# A minibinder for Csm2

The target is CRISPR system Cms protein Csm2, from Bacteroidota.

Target sequence: MKQTLEDMLSNGIKDLSALEDLGKDLKEIKTTQIRKFFGSMRQIQADFGNRSGEIIMLEPRLAYAKGKAKKESQPGLDKLYKSLSPLIKKIDNDKAKFDSFVRIVEAIVAYHKYYGGQE

Starting binder: QEEEEEEEELDEALDTLYEWISGKIGMLRLAAKSPSPASRKVAEIWAEEIEEDLRLYEKLRKRREQQ

Predicted structure:
Amino acid sequence: MKQTLEDMLSNGIKDLSALEDLGKDLKEIKTTQIRKFFGSMRQIQADFGNRSGEIIMLEPRLAYAKGKAKKESQPGLDKLYKSLSPLIKKIDNDKAKFDSFVRIVEAIVAYHKYYGGQE
Amino acid sequence: QEEEEEEEELDEALDTLYEWISGKIGMLRLAAKSPSPASRKVAEIWAEEIEEDLRLYEKLRKRREQQ
């Protein structure tokens, strides 16, 4: 039984298998699209005290990226959006939850690169 | 006052980087326990990132010590 993303957010990551599956399912997305999102998130993490209010804006940014993407990338970005959007809403400026969220995305990026490796 | 702000910024950067390194070590341990070939490669990537973060940490620590 695989750990859910919501449990990872609340209780920390204890098993990577669900994150590997998601990274594999996202292999049609270009690495650049995911890494831009990751970069924005890391900037918030590096200055959490001043920038935690920007966390909620990660959701519309991800939705916008989906809407602008080429047709072949839209199903993967939709899956990413549906997986991450509920988590973003639950962070509620909690630093521990945000740090867990960053680790979740970091693992997804790593597995995506392994399985789909484009760019 | 500007000197004090720079020292506080360096201290915050060192603390942040320490937390990043600690988190990556935790993730590396999880990857090492996984039987997945993908997780072995991911562990190698995170080990390289930890080494890079440690080099940056040492550079910032040296600059802080010169204060």

All structures and binding effects here are computed estimates that only experiments could confirm.

## The faces of the two helices

Problem. Val42, in the binder's second helix, rests against the target's Ala110 and Tyr111. With Val42Ile, how would the binder fare relative to the parent sequence, the best design so far?

Solution. Likely on par, and the parent stays. Isoleucine meets the same residues, suggesting that its extra carbon fits but adds little.

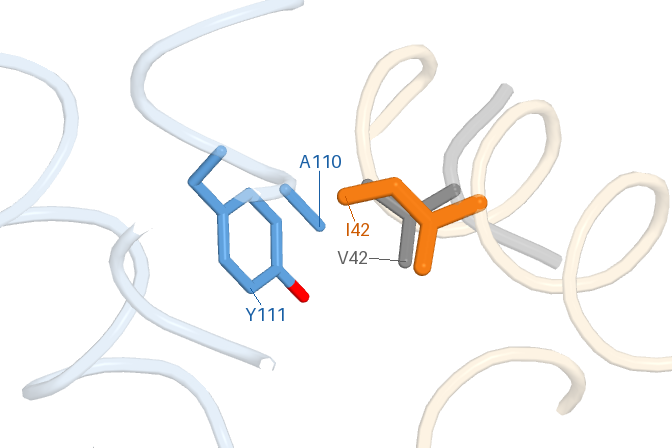
Val42Ile beside the target's Ala110 and Tyr111, with the old side chain gray, the new one orange and target residues blue. In every panel, a dashed line is a polar contact in that particular model; the text follows the consensus of the predictions, so the two can differ.

Problem. The binder's Pro37 grazes the target's Tyr114. Is Pro37Arg better, worse or the same for binding?

Solution. About the same, by prediction, so proline stays. Arginine also only brushes Tyr114. Elsewhere, the binder's Thr16 meets the target's Ala46, to no evident advantage.

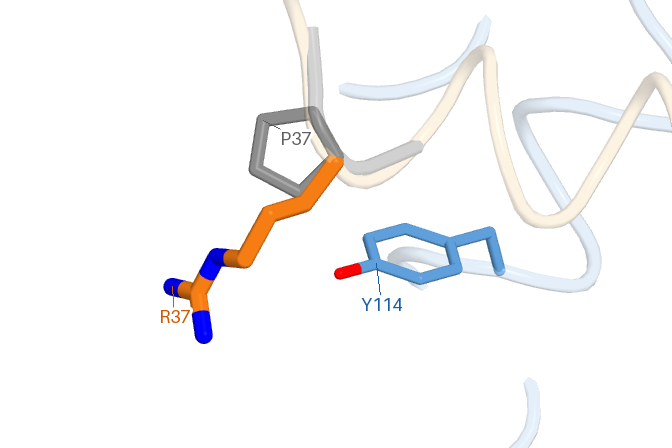
Pro37Arg near the target's Tyr114.

Problem. In the binder's first helix, Leu30 lies against the target's Ile13, Lys14 and Leu16, while Ala31 just reaches Leu16. Is Leu30His+Ala31Leu an upgrade or a downgrade?

Solution. A large predicted downgrade, and it is dropped. The variant cannot be placed reliably on the target. Polar histidine may suit this greasy patch poorly, or leucine may crowd position 31.

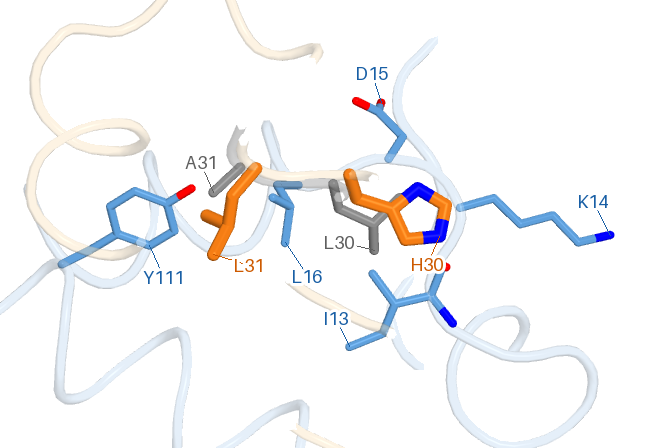
Leu30His+Ala31Leu with the target's Ile13, Lys14 and Leu16.

Problem. The binder's Val42 contacts the target's Ala110 and Tyr111, and its Trp46 covers Ala107 and Ala110. Does Val42Ile+Trp46Phe gain or lose affinity?

Solution. It is predicted to lose a great deal and is discarded. Ile42 keeps its partners, but Phe46 has no lasting contact. Since Val42Ile alone was neutral, Trp46Phe is the likely cause: the smaller ring may not reach the target's short alanine side chains.

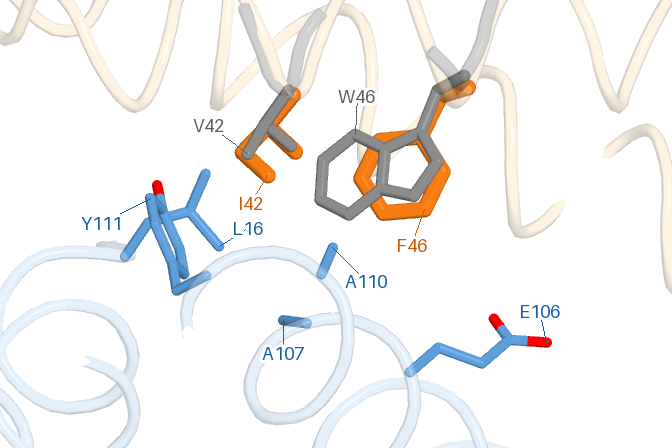
Val42Ile+Trp46Phe with the target's Ala107, Ala110 and Tyr111.

Problem. The binder's Met27 nestles against the target's Ile13, Leu16 and Arg103, while its Glu49, in the second helix, has no steady partner. Does Met27Gln+Glu49Pro weaken binding?

Solution. Yes, it is predicted to be far weaker, and the parent stands. No dependable binding arrangement emerges. Glutamine brings a polar amide to a largely hydrophobic site, and proline tends to break helices, so either could be responsible.

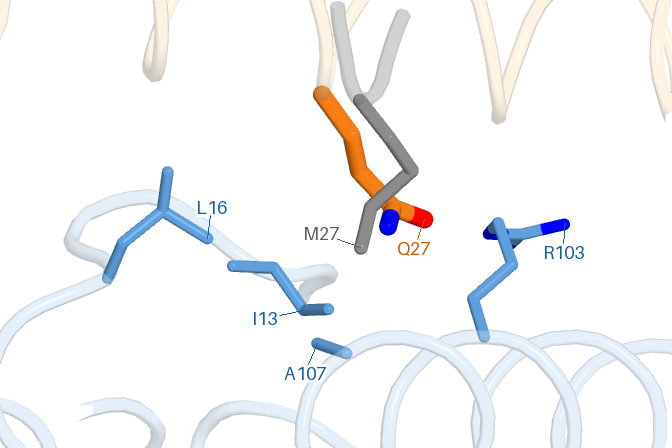
Met27Gln with the target's Ile13, Leu16 and Arg103.

## Around the target's Arg42 and tyrosine patch

Problem. Lys24, in the binder's first helix, holds its positive charge close to the target's Arg42. Is Lys24Val a gain, a loss or a wash?

Solution. A predicted wash, so lysine stays. Valine removes the like-charge pairing but finds no stable contact. The binder's Trp20 also trades the target's Gln45 and Ala46 for Phe38, Val102 and Glu106, losing its hydrogen bond to Gln45. These changes may cancel, or the repulsion may have mattered little.

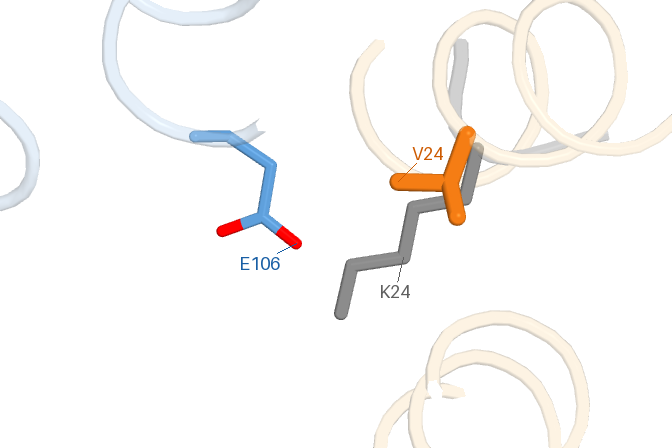
Lys24Val near the target's Glu106.

Problem. Ala38, near the start of the binder's second helix, tucks against the target's Tyr111, Tyr114 and Tyr115. How would Ala38Pro compare with the parent sequence?

Solution. Likely far worse, and alanine is kept. Proline still meets the tyrosines and also touches the target's Glu20, so lost contacts are not the explanation. Its rigid ring may strain the backbone or fit awkwardly in a snug site.

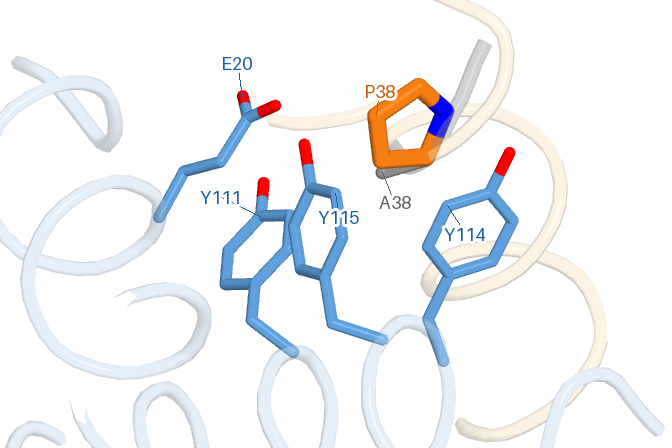
Ala38Pro among the target's Glu20, Tyr111, Tyr114 and Tyr115.

Problem. The binder's Lys24 is near the target's Arg42, and its Ser39 hydrogen-bonds to the target's Tyr111. Is Lys24Arg+Ser39Leu better, worse or the same?

Solution. Much worse, by prediction, and neither mutation is kept. The binder's placement becomes uncertain. Leucine is bulkier than serine and lacks its hydroxyl, while arginine retains the positive charge at position 24. Their effects cannot be separated here.

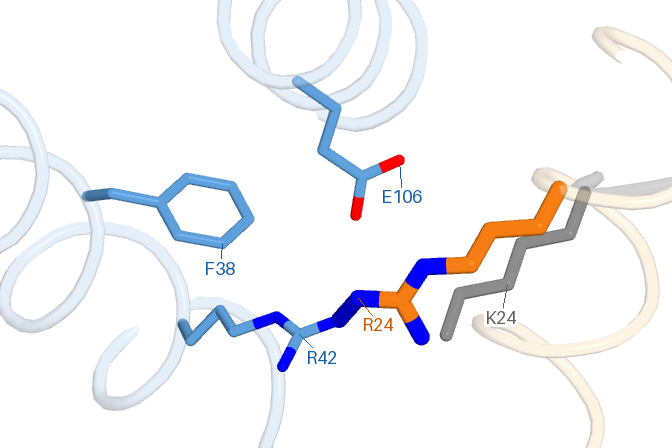
Lys24Arg with the target's Phe38, Arg42 and Glu106.

## Around the target's Leu16, Tyr114 and Gln45

Problem. The binder's Leu30 sits against the target's Ile13, Lys14 and Leu16, with Ala31 skimming Leu16. Is Leu30Met+Ala31Lys an upgrade or a downgrade?

Solution. A steep predicted downgrade, leaving the parent in place. No trustworthy complex is obtained. Methionine preserves hydrophobic character, which casts some suspicion on the long, charged lysine, although leucine's branched shape may matter too.

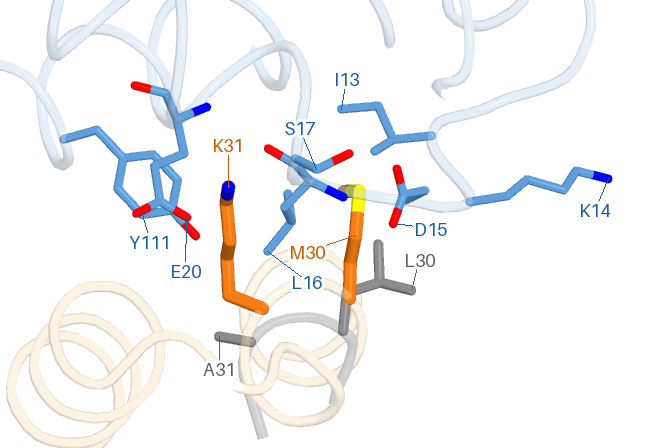
Leu30Met+Ala31Lys laid onto the earlier design's pose, near the target's Ile13, Lys14 and Leu16.

Problem. Lys41, in the binder's second helix, leans on the target's Tyr114. Does Lys41Phe gain or lose affinity?

Solution. It gains predicted affinity and becomes the parent sequence. Phenylalanine contacts both Tyr114 and Lys113 of the target. Its uncharged ring probably suits the tyrosine ring and the hydrocarbon stem of Lys113 better than another lysine does. Elsewhere, the binder's Trp20 loses its hydrogen bond to the target's Gln45, and its Lys24 is no longer close to the target's Arg42.

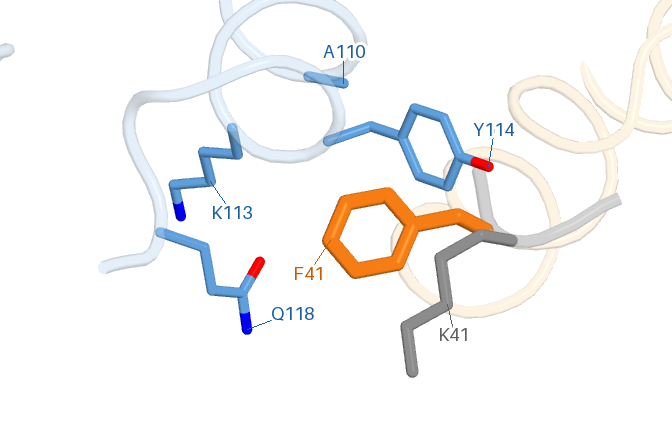
Lys41Phe beside the target's Lys113 and Tyr114.

Problem. In this parent, the binder's Met27 contacts the target's Ile13 and Arg103. Does Met27Val weaken binding?

Solution. Yes, binding is expected to be weaker, and methionine stays. Valine only skims the target's Ile13, Leu16 and Arg103, and the binder's Trp46 exchanges the target's Leu16 for Glu106. Both side chains are hydrophobic, so the likely shortfall is reach.

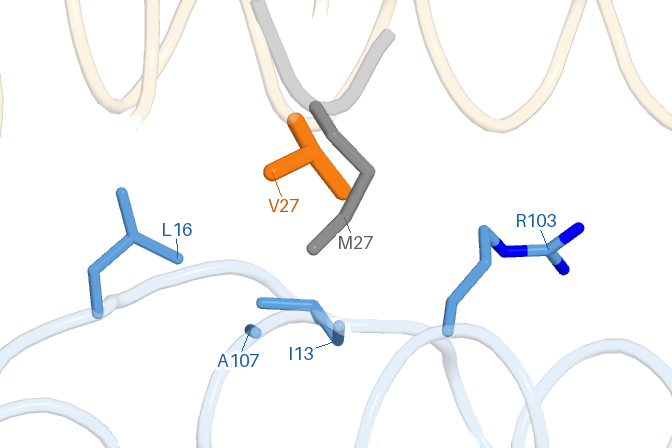
Met27Val with the target's Ile13, Leu16 and Arg103.

Problem. Trp20, in the binder's first helix, lies over the target's Gln45 and Ala46, while Ala31 lightly touches the target's Leu16. Is Trp20Phe+Ala31Arg a gain, a loss or a wash?

Solution. A heavy predicted loss, so it is set aside. The complex is too uncertain to read contacts from. Phenylalanine lacks tryptophan's hydrogen-bond donor, but this is also another poor result with a larger residue at position 31. Neither mutation is isolated.

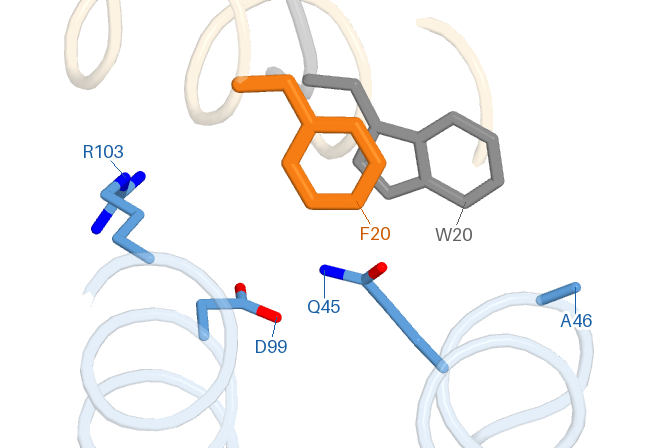
Trp20Phe with the target's Gln45, Ala46, Asp99 and Arg103.

Problem. The binder's Trp20 still rests on the target's Gln45 and Ala46, and Leu60, late in its second helix, makes no regular contact. How would Trp20Arg+Leu60Thr fare against the parent sequence?

Solution. Likely better, and both mutations enter the new parent. Arg20 lies along the target's Gln45, hydrogen-bonds to it and forms a salt bridge with Glu106. These polar interactions plausibly outweigh its closeness to the target's Arg42 and the loss of a salt bridge between the binder's Glu19 and the target's Lys95. Thr60 stays off the interface, but the credit cannot be assigned without separate variants.

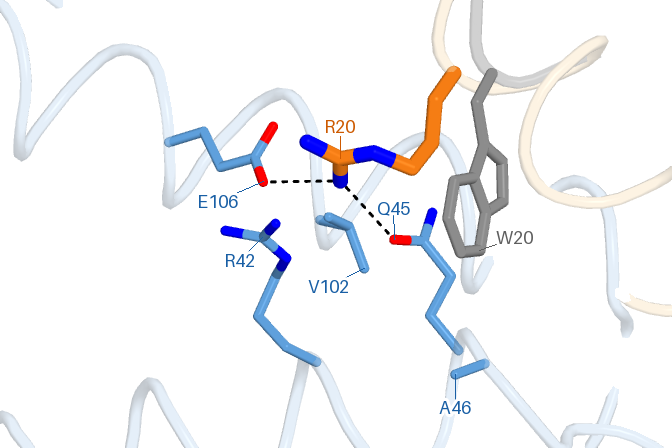
Trp20Arg with the target's Arg42, Gln45 and Glu106.

## The connecting loop and its flanking helices

Problem. Ser34, in the loop between the binder's helices, has no consistent target contact. Is Ser34Arg better, worse or the same?

Solution. Much the same, by prediction, so serine remains. Arginine forms salt bridges with the target's Asp15 and Glu20, touches Leu16 and Ser17, and hydrogen-bonds to Ser17. However, the binder's Ser36 loses its hydrogen bond to Glu20. That loss, with the cost of immobilizing a flexible side chain, may offset the additions.

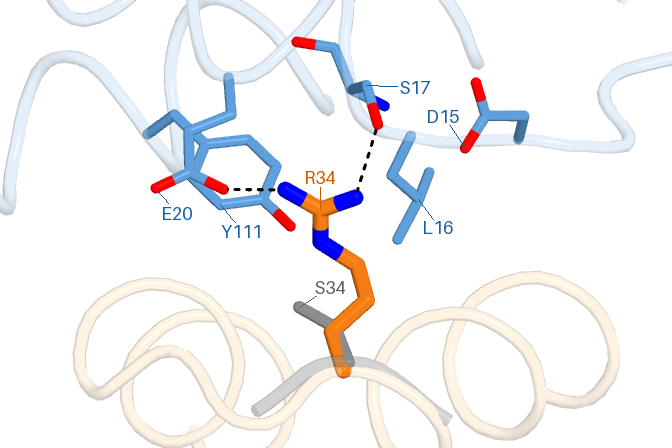
Ser34Arg with the target's Asp15, Leu16, Ser17 and Glu20.

Problem. The binder's Glu49 has no steady partner on the target. Is Glu49Arg an upgrade or a downgrade?

Solution. A predicted downgrade, and glutamate is kept. The new positive charge sits near the target's Arg42, so repulsion is a plausible cause. The binder's Glu19 regains the target's Lys95 and its Ile45 meets the target's Ala110, apparently without compensating.

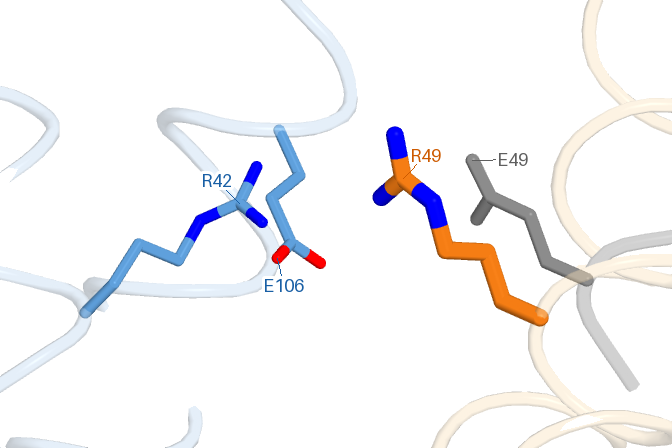
Glu49Arg near the target's Arg42 and Glu106.

Problem. The binder's Pro37, at the start of the second helix, makes glancing contact with the target's Tyr114. Does Pro37Met gain or lose affinity?

Solution. It loses predicted affinity and is not carried forward. Methionine touches Tyr114 just as lightly, so the contacts do not explain the result. Arginine was tolerated here in an earlier parent, which argues against a strict need for proline.

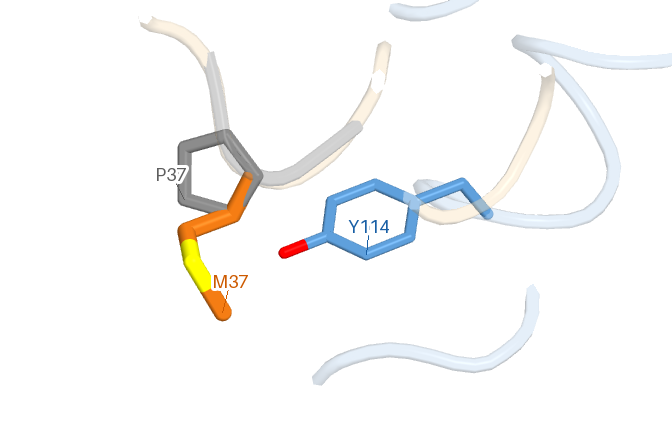
Pro37Met near the target's Tyr114.

Problem. The binder's Leu30 spans the target's Ile13, Lys14 and Leu16, and Ala31 brushes Leu16. Does Leu30Phe+Ala31Leu weaken binding?

Solution. Yes, it is predicted to be much weaker, and the parent holds. Phe30 retains only Lys14, while Leu31 now presses against Leu16. The added bulk may disturb a close fit, though either mutation could be the cause.

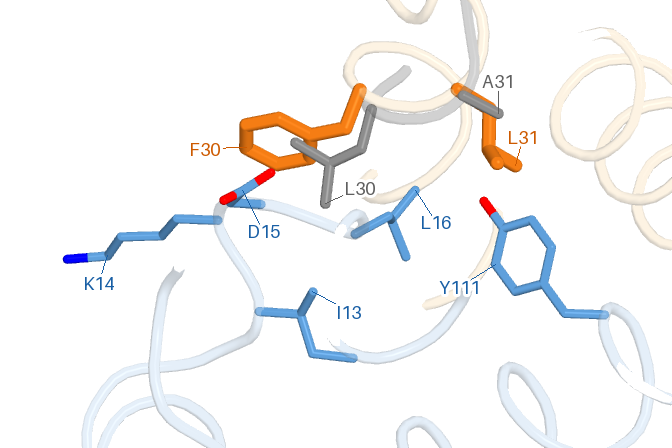
Leu30Phe+Ala31Leu with the target's Ile13, Lys14 and Leu16.

## The whole interface

The best design carries Trp20Arg+Lys41Phe+Leu60Thr. It is predicted to bind better than the starting sequence, with a confidently modelled interface.

Final binder: QEEEEEEEELDEALDTLYERISGKIGMLRLAAKSPSPASRFVAEIWAEEIEEDLRLYEKTRKRREQQ

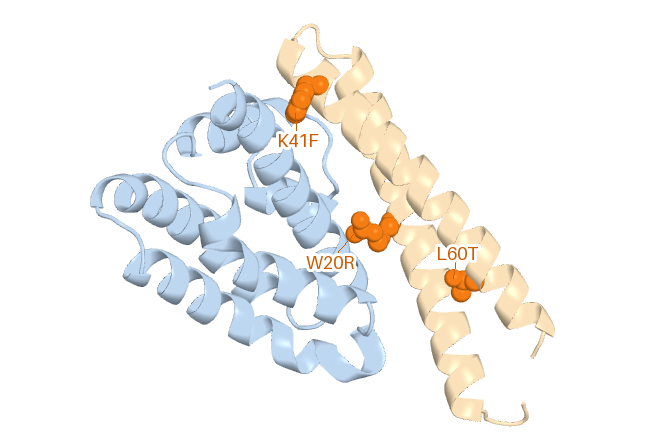
The final complex, with the target pale blue, the binder pale orange and the side chains that differ from the start as orange spheres.

The predictions favor hydrophobic side chains of the right size against the target's Ile13 and Leu16: a long methionine at binder position 27, leucine at 30 and a small alanine at 31. Every variant enlarging position 31 fared far worse, although each carried a second mutation.

Along the target's helix from Ala107 to Tyr115, they favor alanine at binder position 38, phenylalanine at 41, valine or isoleucine at 42 and tryptophan at 46. The binder's Ser36 and Ser39 supply hydrogen bonds to the target's Glu20 and Tyr111. The polar site around the target's Gln45 and Glu106 appears to suit arginine at position 20, tested only alongside Leu60Thr.

The predictions disfavor smaller side chains at binder positions 27 and 46, methionine at 37, proline at 38 and arginine at 49, near the target's Arg42. Extra contacts alone, such as those of arginine at binder position 34, need not improve predicted binding.